The target was a PqqD family protein from Desulfatirhabdium butyrativorans: MLPFGRRRSATSPVMTRQQALSCVPVKVPSVQATRSESQTVVISYVEPLHPVLSAIRRTFGKAPEGRIRKLELDAMGTSVWDWIDGVATVADLAVRFTERYGVLRQEAELSVSQFLRELGKRGIILLQVPNPLKDPSHGHSE

The starting binder was a 114-residue nanobody: QVQLQESGGGLVQAGGSLRLSCAASGSNISDKPAGWYRQAPGKQREFVAISLPGGTIYAGSVKGRFTISRDNAKNTVYLQMNSLEPEDTAVYYCNVYEEWFIYWGQGTQVTVSA

This is the structural model for those sequences.
Amino acid sequence: MLPFGRRRSATSPVMTRQQALSCVPVKVPSVQATRSESQTVVISYVEPLHPVLSAIRRTFGKAPEGRIRKLELDAMGTSVWDWIDGVATVADLAVRFTERYGVLRQEAELSVSQFLRELGKRGIILLQVPNPLKDPSHGHSE
Amino acid sequence: QVQLQESGGGLVQAGGSLRLSCAASGSNISDKPAGWYRQAPGKQREFVAISLPGGTIYAGSVKGRFTISRDNAKNTVYLQMNSLEPEDTAVYYCNVYEEWFIYWGQGTQVTVSA
């Protein structure tokens, strides 16, 4: 089971916190998700040598290399997973998380971001970075 | 912090050729997946080509006519478009994958007249 928790992986941040909150997570199309009897999401994916490259190749119909793995999300991770719709930003997910679980906004932002990072490392999701000149950002002023 | 700028678009007659450039700054993209997408008016953005470590992938509609390439010294990705048809008319966008992030350029207009 993937515990929903915080673990910082900030050896060299690629973008600011505000930029990261404006990204839009998308599910990799070939990843399968089912429900356990406890109503948590179980993700079936291929654990490849190069998770992000494999996710990109799978998006274009290429055969995956690696072993099939299952990852069970906890209740909070399941909620966030269900909210990923290809439109909501990380900030939108964090707001929804605060509403659902009653935590502080800053804590929700960190927890949701870390969860999404863990899925990204495994090639389960990708994050679309908005174009700062043209893309409206739900967490940024224009 | 990858920033991408496309160039090389324009108006061309059917059967003609154009070469698009995507210059990257803020990160070296030589070892990162980089590709091209296009969006015609009223349509969804569609895949054109991607350069991956270990090979390239083309959309079926452009295979044999378009070639993706790189100049790593210039941190730039190219799309050579030959035998252009009016249905190739679109705004062309490059993108780069850095870890699980997808960065996009602003786009360059390509118009192919009959």

The site had two main parts. The binder's CDR3 ran alongside the target strand spanning I125 to Q128, pairing backbone to backbone with L127 and the following V129, with side chains reaching toward M15 and C23 and toward the helical R117, G120 and K121. The binder's CDR1, CDR2 and nearby framework lay over a helical surface carrying the target's V52, L53, I56, R57 and F60. Numbering is sequential along each chain and follows no antibody scheme. All structures and binding effects here were predicted by computation, and none was measured in a laboratory.

The first design carried F101T in CDR3, where the phenylalanine had rested against the target's M15, C23, L127 and V129. Predicted binding after this mutation was far weaker, and no reliable binding mode emerged. Threonine, short and branched close to the backbone, probably could not reach across this hydrophobic patch.

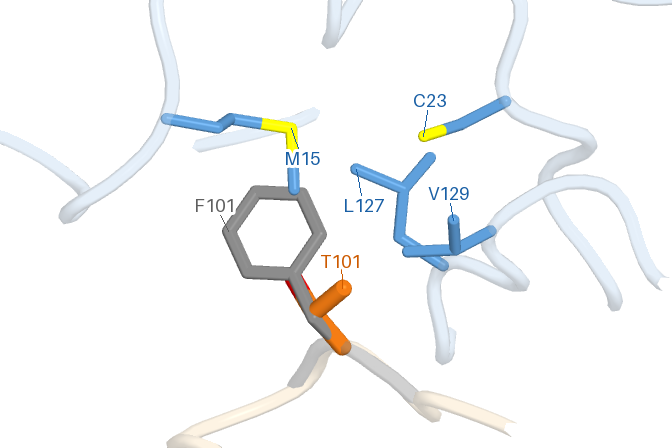
F101T, with the old side chain in gray, the new one in orange and the target's M15, C23, L127 and V129 in blue. These views use one predicted model apiece and draw its polar contacts as dashes; only those that persist from model to model count as bonds in the text.

F101Q replaced the same ring with a longer polar side chain. This mutation was predicted to be about neutral for binding. Glutamine still reached the target's M15, L127 and V129, though not C23, while the binder's W100 traded K121 for L116 and I125 and its Y103 left M15. The tolerance suggested that reach mattered more here than aromaticity.

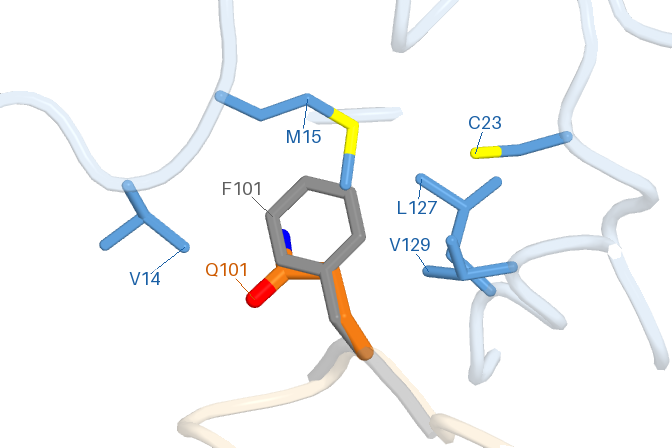
F101Q beside the target's M15, C23, L127 and V129.

In CDR2 the binder was changed by L52F, at a leucine that only grazed the target's L53, I56 and R57. The prediction showed little net effect. The ring settled against L53 and R57, and the binder's Q106 gained a hydrogen bond to the target's N131, but the added contact evidently bought little.

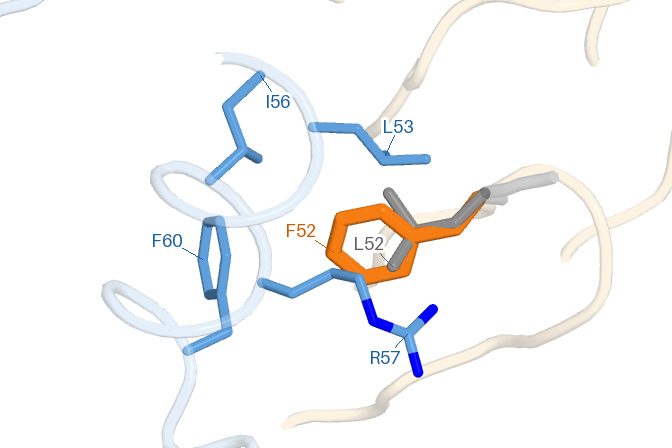
L52F near the target's L53, I56, R57 and F60.

W100N removed a large CDR3 side chain that had touched the target's V52, R117, G120, K121, L126 and L127. With it, the binder was expected to track the working design closely. Asparagine lay against G120 alone but kept the backbone hydrogen bond to L127, so the strand pairing may have counted for more than the tryptophan's bulk.

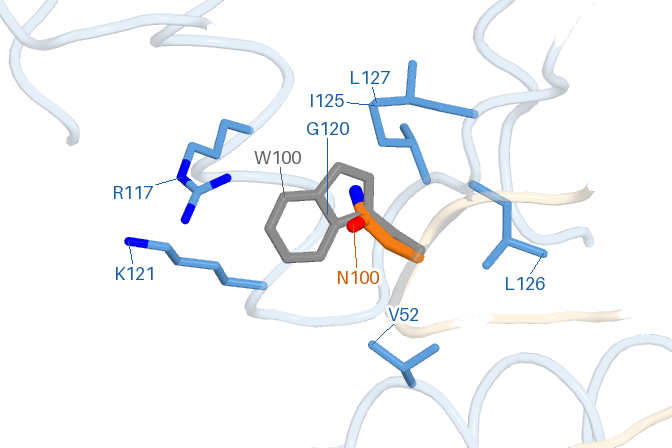
W100N with the target's V52, R117, G120, K121 and L127.

F101L put an aliphatic side chain in place of the ring that met the target's M15, C23, L127 and V129. The modelled complex was about equally stable. Leucine retained M15 and L127, and the binder's Y103 lost M15. Like glutamine, leucine extends farther than threonine before branching, which may explain why it sufficed. The starting sequence remained the working design.

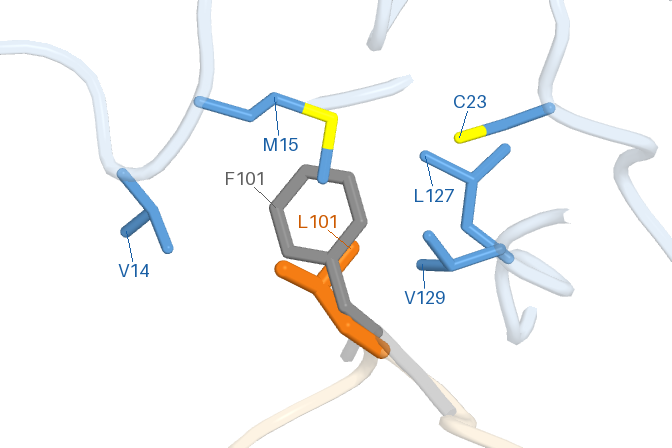
F101L facing the target's M15, C23, L127 and V129.

The next design combined P33I, E99G, I102Q and Y103E. The binder's P33 had touched the target's I56, and E99 had brushed V52. I102 had lain against L126 and Q128 while pairing with the backbone of L127 and V129, and Y103 had covered M15 and V129. This binder fell far short of the working design in predicted binding and could not be placed with confidence. Polar groups on hydrophobic surfaces and a loop loosened by glycine were plausible causes, but no single mutation could be blamed.

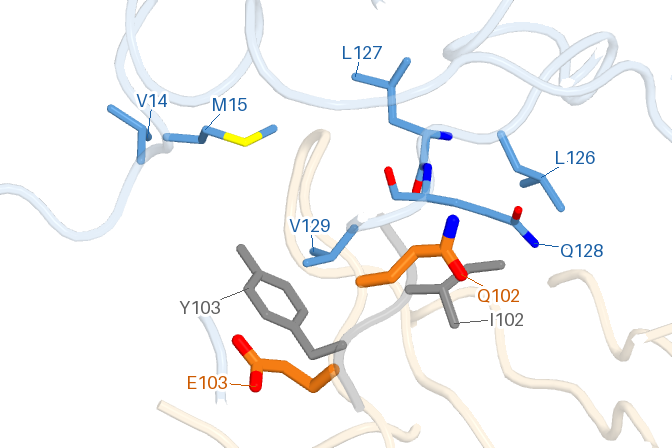
I102Q and Y103E alongside the target's M15 and L126 through V129.

Y103V shortened the tyrosine that had spanned the target's M15 and V129. Computed binding was weaker. Valine touched only V129, and the binder's W100 shifted from V52 and K121 toward L116 and I125. Since Y103 had also lost M15 in neutral designs, that contact alone was an unlikely explanation, and the smaller side chain may have supported the loop less well.

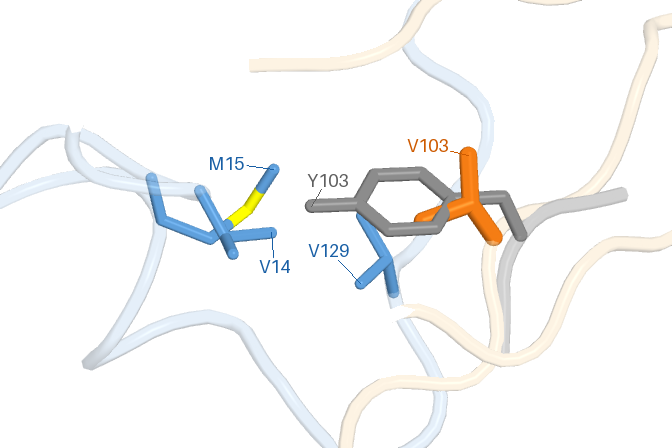
Y103V next to the target's V14, M15 and V129.

G54D added an acid to CDR2, where glycine had made no lasting contact with the target. It was predicted to benefit binding, and this became the working design. The aspartate formed a salt bridge with the target's R57, and the binder's Q106 gained a hydrogen bond to N131. That bond had also appeared with the neutral L52F, leaving the charge pair as the likelier reason.

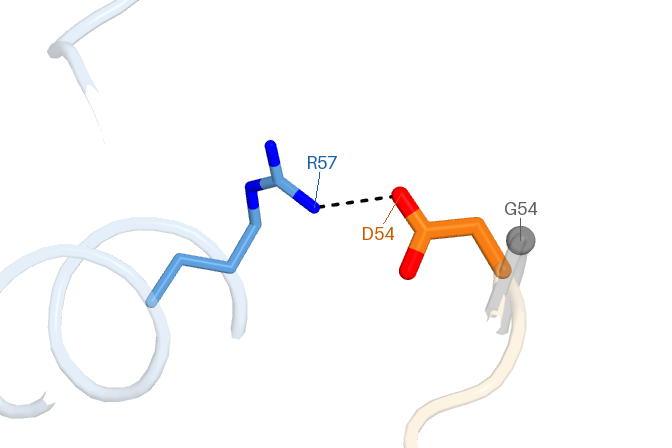
G54D and the target's R57.

The binder was then changed by D54P, W100R, F101I and Y103W together. D54 had paired with the target's R57, and W100 had contacted R117, G120, K121, L126 and L127. F101 had occupied the patch around M15 and C23, and Y103 had touched V14, M15 and V129. What followed was a severe predicted impairment, with no dependable model of the complex. The design removed the acid, put a positive charge near R117 and K121, and placed another residue branched like threonine at 101, any of which might have contributed.

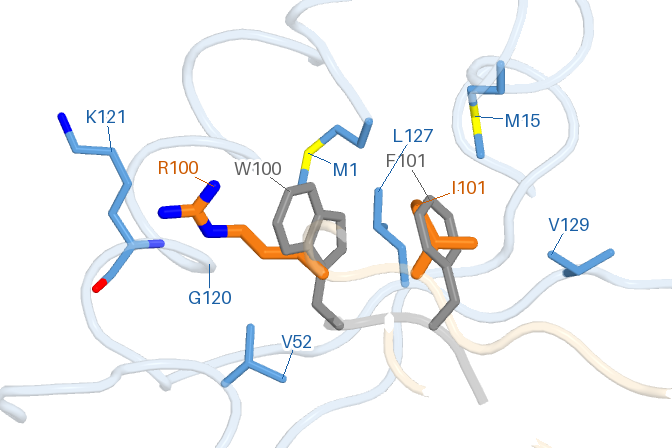
W100R and F101I among the target's M15, G120, K121, L127 and V129.

E99V altered a CDR3 glutamate that had only skimmed the target's V52. With this mutation, the binder was expected to bind far less well than the working design. Valine skimmed V52 too, so the contacts did not explain the loss. The glutamate may have helped shape the loop or complemented the basic residues of the site.

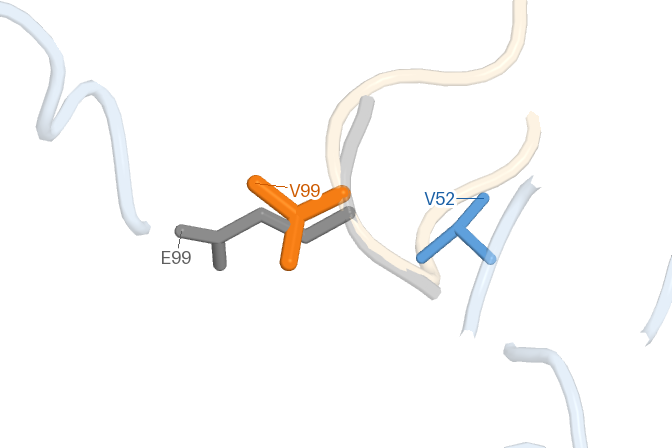
E99V close to the target's V52.

I102V trimmed the isoleucine that lay on the target's L126 and Q128, within the paired strand. The predicted complex was about as stable as before. Valine kept those contacts and the backbone bonds to L127 and V129, as might be expected of another residue that favors strands. The binder's Y97 gained the target's L126 while Y37 lost F60, and the mutation was not kept.

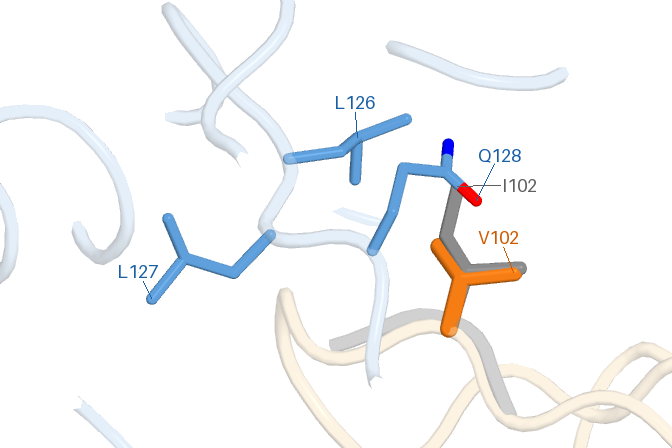
I102V against the target's L126, L127 and Q128.

W100M exchanged the tryptophan touching the target's R117, G120, K121, L126 and L127 for a slimmer side chain. This binder outperformed the working design in predicted binding and replaced it. Methionine kept the backbone bond and the same neighbors apart from L126, and the binder's Y37 lost F60. Nothing new in the contacts explained the gain. Perhaps a flexible chain fitted over G120 more comfortably than tryptophan while covering more than asparagine had.

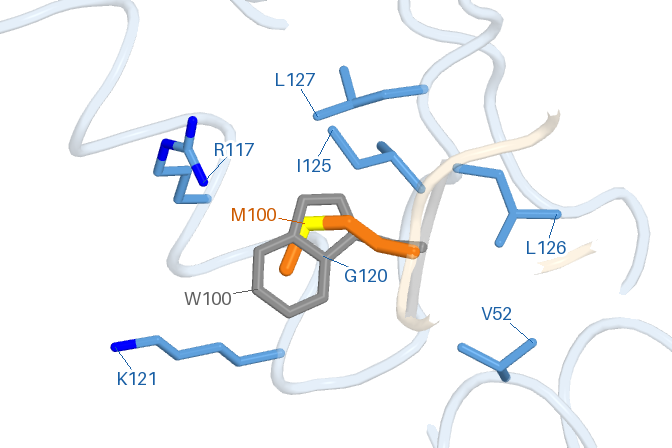
W100M amid the target's R117, G120, K121, L126 and L127.

Another design brought together D54T, I57M, M100L and F101L. The binder's D54 had paired with the target's R57, and its I57 had touched F60 and K62. M100 had stretched across R117, G120, K121 and L127, while F101 met M15, C23, L127 and V129. Predicted binding was much weaker. M57 preserved its contacts, but the salt bridge vanished, L100 kept only G120 and its backbone bond, and L101 kept only L127 and V129. The binder's G105 also lost its hydrogen bond to N131. These losses may have added up, although their shares could not be separated.

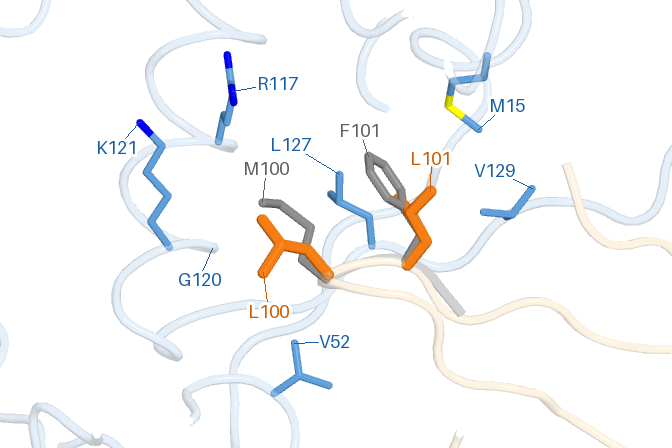
M100L and F101L with the target's M15, R117, G120, K121, L127 and V129.

I102V was tried again, now with M100 in place, at the isoleucine contacting the target's L126 and Q128. It was predicted to be roughly neutral and was left out. Both contacts and the backbone pairing persisted, suggesting that isoleucine's extra methyl group contributed little.

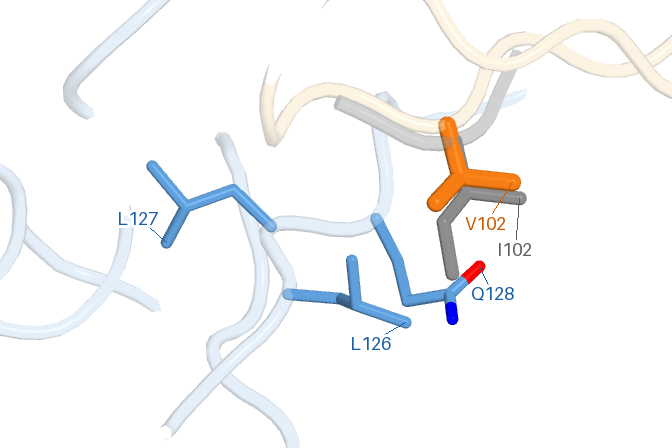
I102V beside the target's L126, L127 and Q128.

The binder was next changed by P53G, E98L, F101Y and I102V. Its P53 had touched the target's L53, whereas E98 had no persistent partner. F101 had met M15, C23, L127 and V129, and I102 had met L126 and Q128. The result was a predicted enhancement of binding, and all these mutations were carried forward. G53 and L98 made no stable target contacts, while Y101 and V102 kept those of their predecessors. The binder's Y97 gained L126, and Q106 formed a hydrogen bond to the backbone of L133. A small adjustment in how the binder sat may have helped. I102V alone had been neutral, but the others were never isolated, so the credit belonged to the combination.

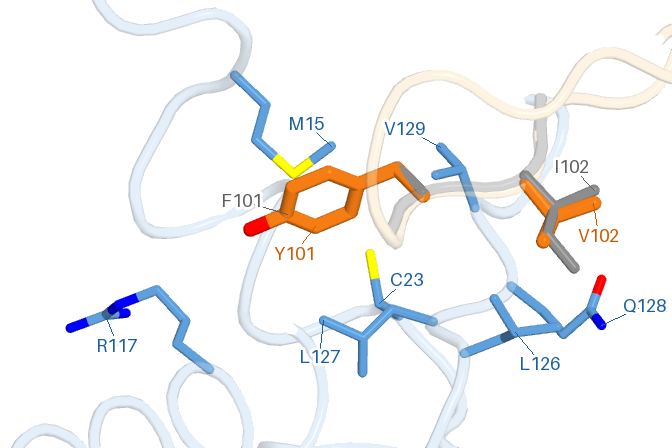
F101Y and I102V with the target's M15, C23 and L126 through V129.

That design was the best overall, with a confidently modelled interface and far stronger predicted binding than the start. It carried P53G, G54D, E98L, W100M, F101Y and I102V: QVQLQESGGGLVQAGGSLRLSCAASGSNISDKPAGWYRQAPGKQREFVAISLGDGTIYAGSVKGRFTISRDNAKNTVYLQMNSLEPEDTAVYYCNVYLEMYVYWGQGTQVTVSA

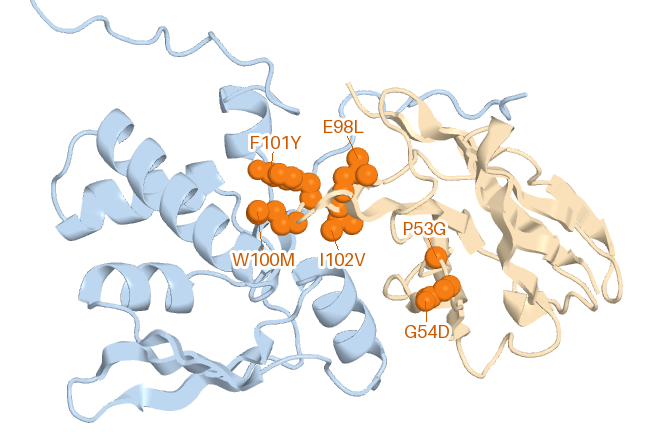
The whole final complex, with the target in pale blue, the binder in pale orange and the side chains that differ from the start as orange spheres.

On this target, the predictions favored a CDR3 whose positions 100 and 102 paired with the backbone of the target's L127 and V129. Methionine did best at 100, across R117, G120 and K121. Position 101 needed enough reach for the M15 and L127 patch, with aromatic rings also covering C23 and with leucine or glutamine tolerated. Isoleucine or valine served at 102, and tyrosine was preferred to valine at 103. The binder's P33, F47, I50, L52, I57 and Y97 supplied largely hydrophobic cover for the target's helical surface around I56 and F60. An acid at 54 was favored near the target's R57, although its salt bridge was not among the final model's contacts. The predictions argued against threonine at 101, valine at 103 and valine in place of E99, despite how little that glutamate touched the target.